Interviewer: The target is an ABM domain-containing protein from Pseudomonas: MTIEAVTTVKIRAREVDSKKVEDQLAMGAAVLSRAAGCLNCLYTRRFSRSPEWILSTYWVDRASMAENMSSHQMQDFIRDIYECSLEVDFRCFVADGK

The starting antibody Fv, numbered sequentially along its heavy (HC) and light (LC) chains, is: VH: QVQLVQSGAEVKKPGSSVKVSCKASGGSIRKFAVSWVRQAPGQGLEWMGWIRSFLDITNYAQKFQGRVIITADESSNTAYMELNSLKSEDTAVYYCAKQKQDFDGFWFSLSGHAMDIWGQGTMVTVSS VL: DIVLTQTPLSLPVSLGDQASISCRSSQSQDEDFDESNLHWYLQKPGQSPKLLIYKASERYSGVPDRFSGSGSGTDFTLKISRVEAEDLGVYFCSQRYEKSRYTFGAGTKLELK

Designer: All the structures and outcomes here come from computed models and their interfaces, not from measurements.

Interviewer: What happens with HC Asn59Phe/LC Arg96Tyr/LC Lys99Asp?

Designer: Predicted affinity decreases sharply. In the starting CDR-L3, LC Arg96 forms a salt bridge with target Glu87, and LC Lys99 hydrogen-bonds to the target backbone at Tyr82, Glu83 and Ser85. HC Asn59 only grazes target Tyr82. The variant cannot be placed reliably, but removing two positive charges and adding a negative one probably suits this acidic patch poorly.

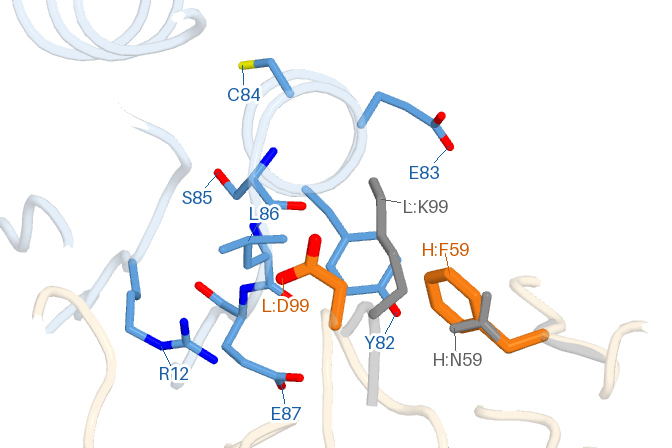
LC Lys99Asp and HC Asn59Phe are overlaid on the parent pose near target Tyr82 and Glu87, with old side chains gray, new ones orange and target residues blue. Throughout, dashed lines are the polar contacts of just the one model drawn; a bond that most other predictions lack is treated as absent in the text.

Interviewer: How about HC Phe54Ile/HC Trp107Tyr/LC Asp34Leu?

Designer: That underperforms in silico. In the parent sequence, meaning the best design so far, HC Trp107 lies against target Cys92 and Phe93, LC Asp34 pairs with target Arg46, and HC Phe54 is peripheral. Leucine cannot keep that salt bridge, though without a dependable model of the variant the cause stays open.

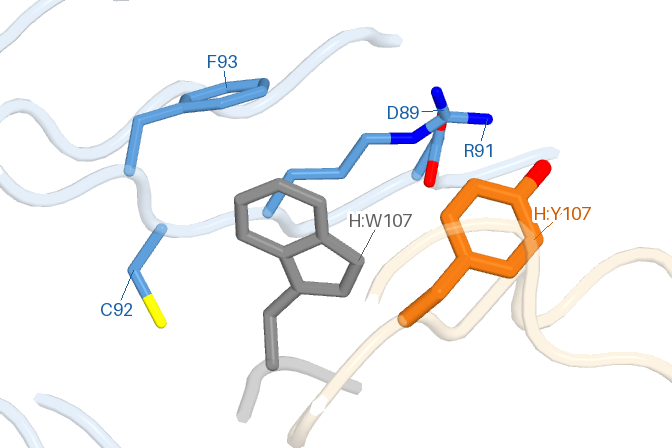
HC Trp107Tyr is overlaid on the parent pose beside target Cys92 and Phe93.

Interviewer: And HC Ile57Val/HC Ser109Glu/LC Phe33Ser?

Designer: The calculation disfavors it. LC Phe33 in CDR-L1 covers a stretch of target strands including Lys10, Arg12, Glu87 and Asp89, which serine is too small to span. HC Ser109 hydrogen-bonds to target Asp89, which might repel a glutamate, and HC Ile57 rests on target Tyr82. No trustworthy pose emerges to test these explanations.

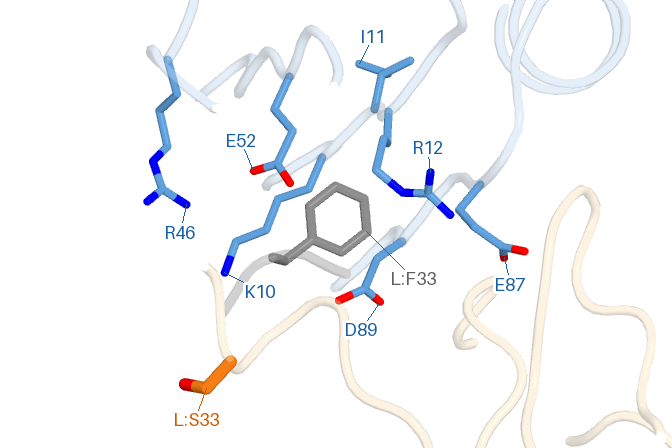
LC Phe33Ser is shown on the parent pose near target Lys10, Arg12 and Asp89.

Interviewer: What does HC Gly112Tyr/LC Phe33Asp/LC Lys99Asn do?

Designer: It is predicted to be harmful. The variant's placement is again uncertain. It gives up the LC Phe33 ring and the long reach of LC Lys99 to the target backbone, and adds bulk where HC Gly112 skims target Glu87. Any of these could matter.

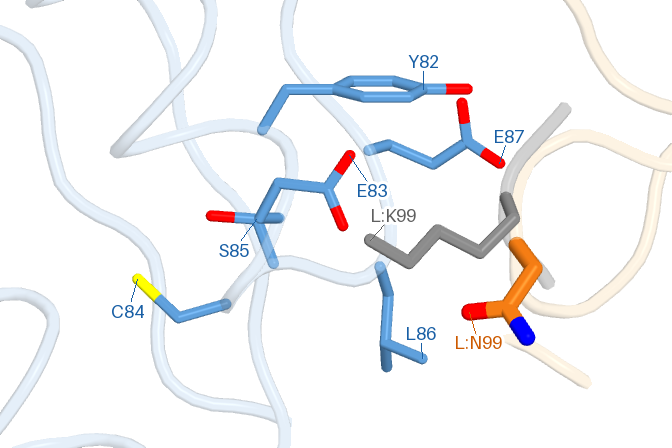
LC Lys99Asn is shown on the parent pose along target Tyr82 through Glu87.

Interviewer: How does HC Leu55Phe/HC Ser109Leu/LC Asp32Phe fare?

Designer: Predicted affinity increases, and this becomes the parent sequence. LC Asp32 has a salt bridge with target Arg12 but sits near the like charge of target Glu87. Phenylalanine instead spreads over target Lys10, Ile11, Arg12, Glu87 and Asp89, taking over some contacts from LC Phe33. Charged side chains have hydrocarbon stems, which a ring can rest on.

HC Phe55 keeps target Ile78 and reaches Phe90, while HC Leu109 trades the hydrogen bond to target Asp89 for contact with Arg91. More nonpolar packing plausibly explains the gain, but no single replacement can take the credit.

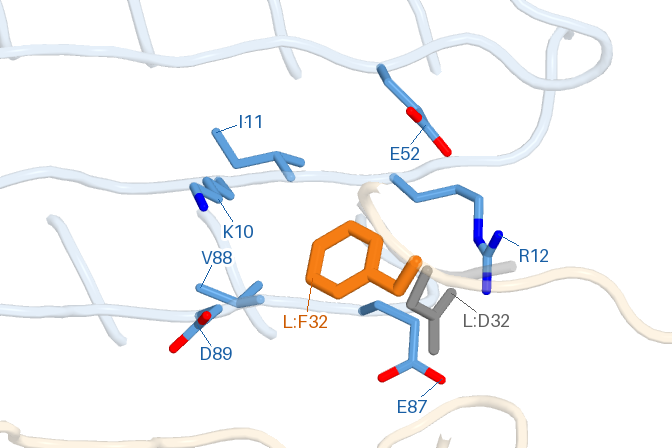
LC Asp32Phe appears with target Lys10, Ile11, Arg12, Glu87 and Asp89.

Interviewer: From there, what about HC Phe55Ile/LC Tyr97Ala/LC Lys99Gln?

Designer: This round is predicted to be damaging. LC Gln99 keeps a main-chain hydrogen bond with target Leu86 but loses the lysine's bonds to Tyr82, Glu83 and Ser85. These lie at the end of a target helix, where exposed carbonyls generally welcome a positive charge. HC Ile55 also loses target Phe90, and LC Ala97 gives up a marginal contact with target Glu87.

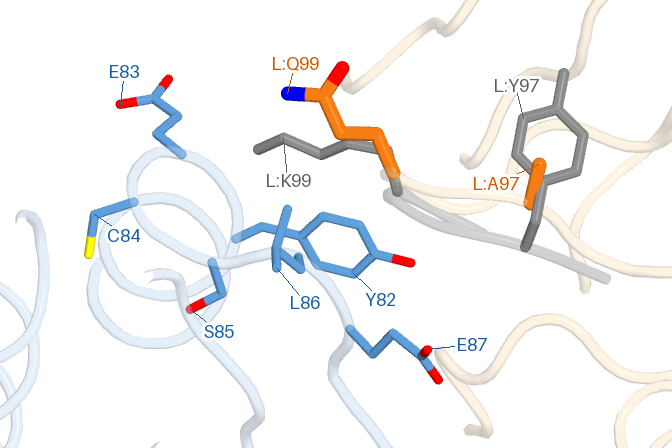
LC Lys99Gln and LC Tyr97Ala are drawn beside target Tyr82 through Glu87.

Interviewer: What comes of HC Leu109Ala/LC Asp30Asn/LC Glu35Gly?

Designer: It is predicted to be tolerated, without a gain, so the parent sequence stays. The salt bridges from LC Asp30 to target Arg12 and from LC Glu35 to target Arg91 disappear, as does the HC Leu109 packing. LC Asn30 hydrogen-bonds to target Glu52 instead, and LC Phe32 reaches target Arg46 and Trp53. Either the lost contacts matter little or the new ones compensate.

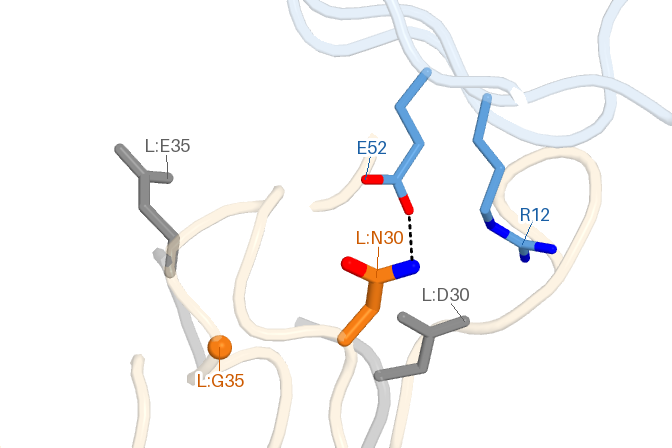
LC Asp30Asn and LC Glu35Gly appear with target Arg12 and Glu52, the parent overlaid on the new pose.

Interviewer: And HC Phe54Gln/HC Phe55Asp/LC Asp34Gln?

Designer: The calculation strongly disfavors it. In the parent sequence, HC Phe54 of CDR-H2 sits against target Met69, and HC Phe55 against target Ile78 and Phe90. Polar groups are costly to bury on such a greasy surface, which may explain the result, although no reliable pose is available. The charge pairing LC Asp34 with target Arg46 goes too.

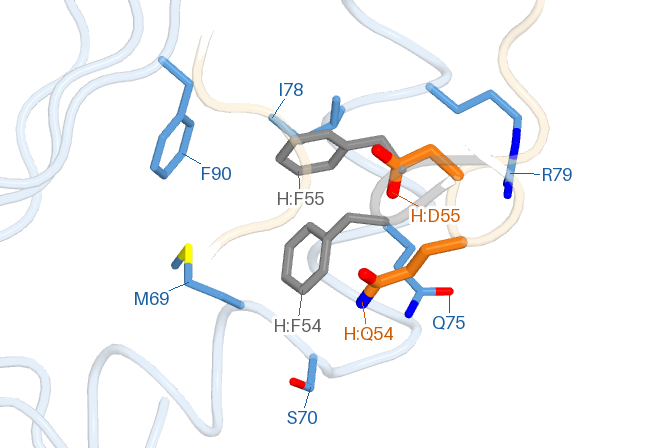
HC Phe55Asp and HC Phe54Gln are shown near target Met69, Ile78 and Phe90.

Interviewer: What is the effect of HC Phe54Met/HC Asp56Asn/HC Phe106Tyr?

Designer: Predicted affinity is essentially unchanged, and nothing is carried forward. HC Met54 leans on target Gln75 rather than Met69, HC Asn56 loses a salt bridge with target Arg79, and HC Tyr106 leaves target Arg62 and Val94. New packing elsewhere, including HC Phe103 on target Cys92, may offset these losses.

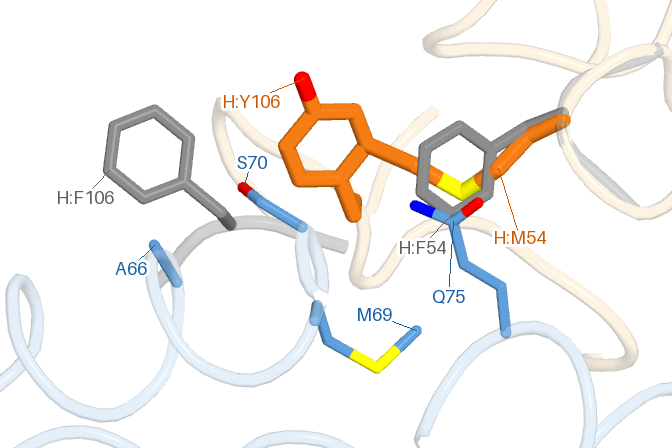
HC Phe106Tyr and HC Phe54Met appear near target Ala66, Met69 and Gln75, the parent overlaid on the new pose.

Interviewer: How about HC Phe55Arg/LC Phe32Ile/LC Ser100Val?

Designer: It underperforms in silico by a wide margin. Two well-packed rings go at once: HC Phe55 gives way to a charge beside target Ile78 and Phe90, and LC Phe32 to a smaller, branched side chain over the target strands. LC Ser100 has little contact to lose. I suspect the rings, but the variant has no dependable pose to confirm that.

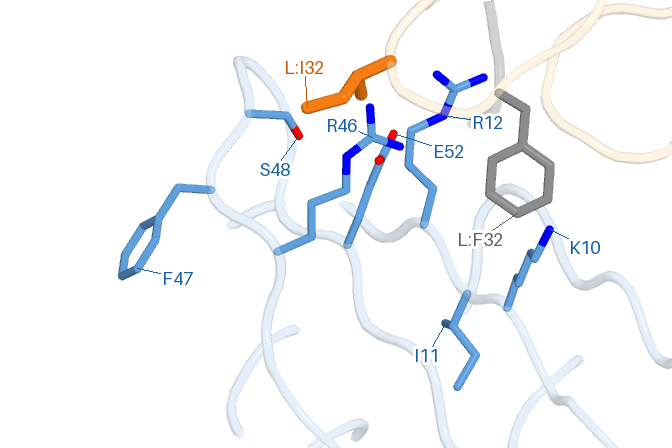
LC Phe32Ile is overlaid on the parent pose near target Lys10, Arg12 and Arg46.

Interviewer: What happens with HC Val34Ile/HC Trp107Val/HC Ser111Tyr?

Designer: That is predicted to be advantageous, and all three join the parent sequence. In CDR-H3, HC Trp107 and HC Ser111 by now only brush the target. The smaller HC Val107 settles against target Cys92, while HC Tyr111 hydrogen-bonds to target Glu87 and the backbone of Val88. The loop seems to fit this strand better. HC residue 34 makes no lasting contact in either form, so any contribution is presumably indirect.

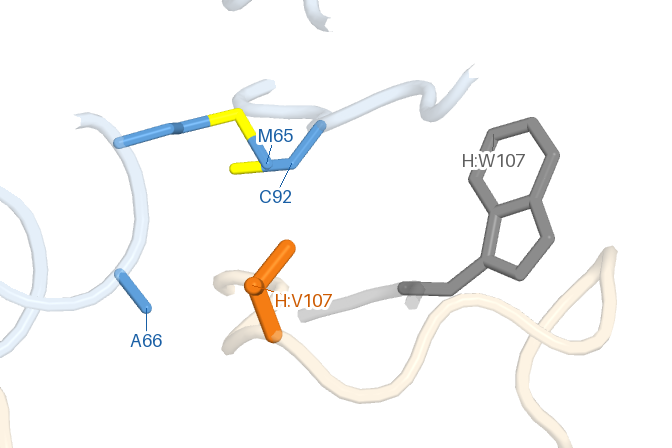
HC Trp107Val appears near target Met65, Ala66 and Cys92, the parent overlaid on the new pose.

Interviewer: And HC Phe103Tyr/LC Glu31Trp/LC Lys99Arg?

Designer: Predicted affinity decreases. HC Phe103 rests on target Cys92 and Phe93, whereas tyrosine makes no steady contact, perhaps because its hydroxyl prefers water. LC Arg99 keeps the charge and much of the lysine's network but loses the bond to target Ser85. LC Trp31 gains contact with target Arg12, which does not rescue the combination.

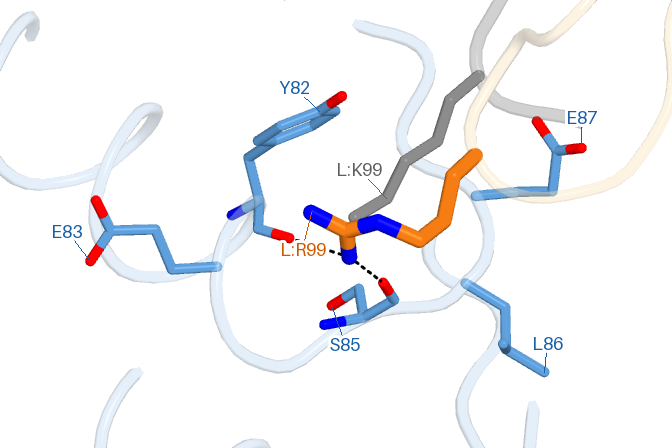
LC Lys99Arg is drawn with target Tyr82, Ser85, Leu86 and Glu87.

Interviewer: What does HC Arg30Asn/HC Leu110Ser/LC Phe33Glu do?

Designer: It is predicted to be harmless but no better, so it is not kept. HC Ser110 loses the leucine's packing on target Ile78 and Val88, and LC Glu33 retains only a glancing contact with target Arg12. HC Arg30 is marginal to begin with. The binder shifts, however, and HC Phe106 gains a main-chain hydrogen bond with target Cys92. That rearrangement may absorb the losses.

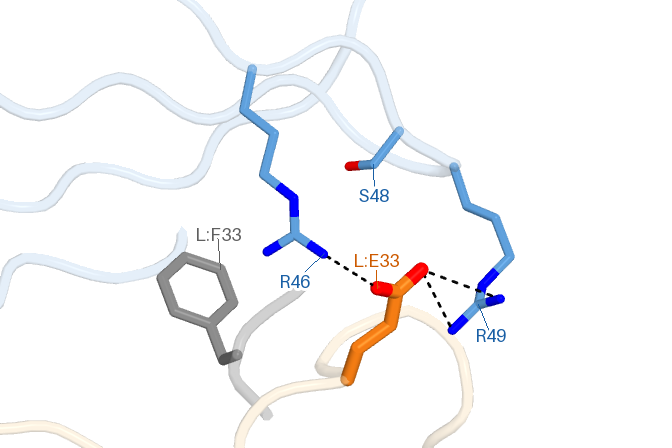
LC Phe33Glu appears near target Arg46, Ser48 and Arg49, the parent overlaid on the new pose.

Interviewer: How does HC Phe106Val/HC Tyr111Met/LC Phe33Ala fare?

Designer: This round is disfavored by the calculation. HC Met111 lacks the tyrosine's hydrogen bonds to target Glu87 and Val88, HC Val106 no longer reaches target Arg62, and LC Ala33 merely skims target Lys10. Each site loses contact along with its ring, so the cost may be shared.

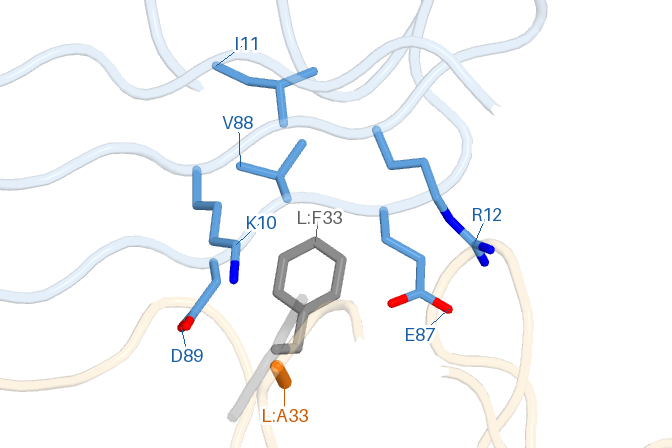
LC Phe33Ala is shown with target Lys10, Arg12, Glu87 and Asp89.

Interviewer: What about HC Asn59Tyr/LC Glu35Gln/LC Tyr97Thr?

Designer: Together they are predicted to be harmful. HC Tyr59 loses the asparagine's hydrogen bond to target Tyr82, and LC Gln35 loses the salt bridge with target Arg91. Since the round containing LC Glu35Gly tolerates losing that bridge, the other replacements may matter more. LC residue 97 grazes target Glu87 either way, so contacts do not explain any effect there.

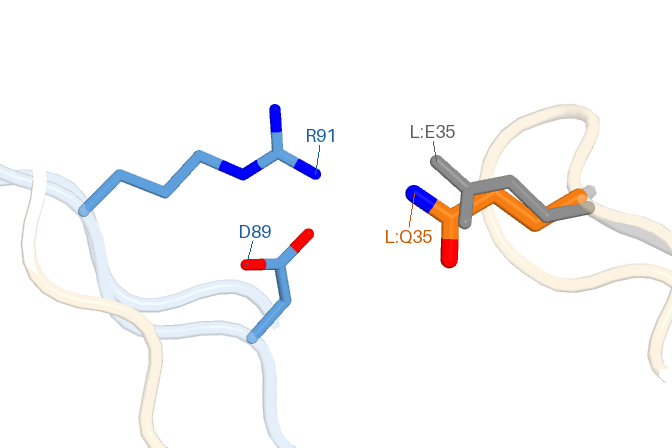
LC Glu35Gln appears beside target Asp89 and Arg91, the parent overlaid on the new pose.

Interviewer: And HC Phe108Val/LC Phe33Trp/LC Tyr97Asn?

Designer: The variant underperforms in silico. LC Trp33 keeps target Lys10 but moves from Arg12, Glu87 and Asp89 toward Arg46 and Ile54. HC Val108 still meets target Met69 and adds Phe90, LC Asn97 stays marginal, and HC Tyr111 loses its bond to target Glu87. With gains and losses mixed, the contacts give no clear explanation.

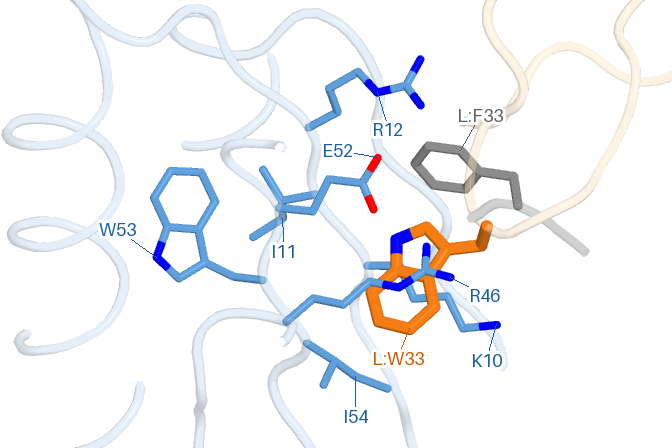
LC Phe33Trp is drawn near target Lys10, Arg46 and Ile54.

Interviewer: What comes of HC Phe55Glu/HC Asp102Trp/HC Val107Met?

Designer: Predicted affinity decreases. HC Glu55 gains a backbone hydrogen bond to target Arg79 but brings a charge beside nonpolar Ile78. HC Met107 loosens the contact with target Cys92, and HC Trp102, like the aspartate, hardly reaches target Arg91. HC Leu110 also leaves target Ile78 and HC Tyr111 loses its hydrogen bonds, suggesting a less well seated CDR-H3.

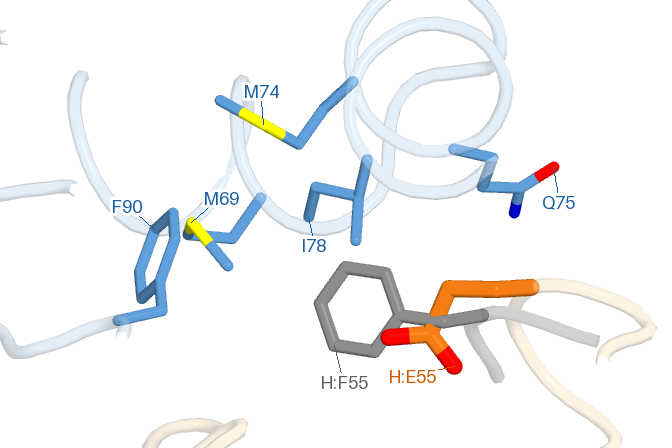
HC Phe55Glu is shown with target Gln75, Ile78 and Phe90.

Interviewer: How about HC Phe106Tyr/LC Glu31Ile/LC Ser100Asn?

Designer: It outperforms the parent sequence in silico and is kept. HC Tyr106 moves from target Arg62 to Arg91 and Phe93, while HC Val107 takes up target Arg62 and gains a main-chain hydrogen bond with Cys92. Neither LC replacement makes steady contact. Closer pairing with the target strand may explain the gain, but HC Phe106Tyr also occurs in a neutral round, so any benefit from it seems to depend on context.

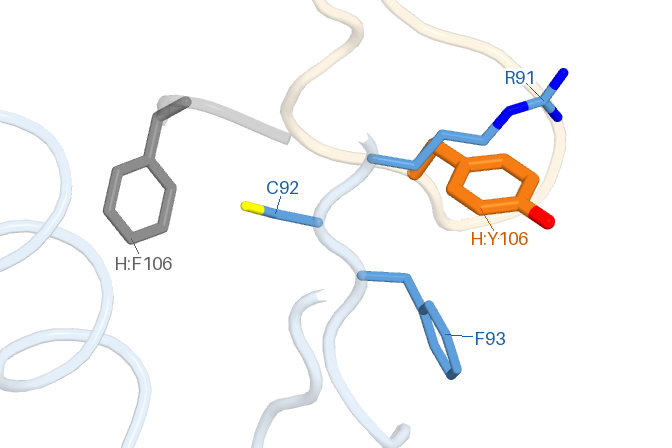
HC Phe106Tyr appears beside target Arg91, Cys92 and Phe93, the parent overlaid on the new pose.

Interviewer: Which design is best overall?

Designer: That one. It carries HC Val34Ile/Leu55Phe/Phe106Tyr/Trp107Val/Ser109Leu/Ser111Tyr and LC Glu31Ile/Asp32Phe/Ser100Asn. It far outperforms the start in silico, with moderate confidence in the modelled interface. Its sequence is: VH: QVQLVQSGAEVKKPGSSVKVSCKASGGSIRKFAISWVRQAPGQGLEWMGWIRSFFDITNYAQKFQGRVIITADESSNTAYMELNSLKSEDTAVYYCAKQKQDFDGYVFLLYGHAMDIWGQGTMVTVSS VL: DIVLTQTPLSLPVSLGDQASISCRSSQSQDIFFDESNLHWYLQKPGQSPKLLIYKASERYSGVPDRFSGSGSGTDFTLKISRVEAEDLGVYFCSQRYEKNRYTFGAGTKLELK

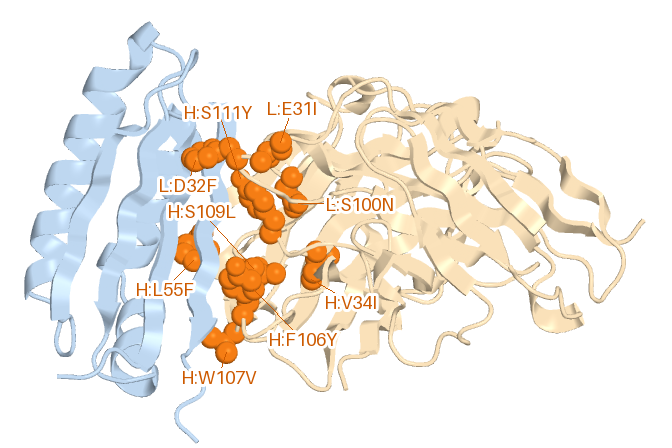
The final complex shows the target in pale blue and the binder in pale orange, with side chains that differ from the start as orange spheres.

Interviewer: So what does this target want from a binder?

Designer: The predictions favor a CDR-H3 that pairs with the target backbone at Phe90 and Cys92, with compact valine at HC 107, nonpolar neighbors, and a hydrogen-bonding tyrosine at HC 111. They favor phenylalanine at HC 55 against target Ile78 and Phe90, and phenylalanines at LC 32 and 33 over the strands around target Lys10. Around target Tyr82, they prefer lysine at LC 99 and asparagine at HC 59.

They disfavor combinations that put a charge at HC 55 or replace LC Lys99, even with arginine, and most that replace LC Phe33. Several salt bridges, including those from LC Asp30 and HC Asp56, look dispensable. Because the replacements always come in groups, each of these preferences is an inference.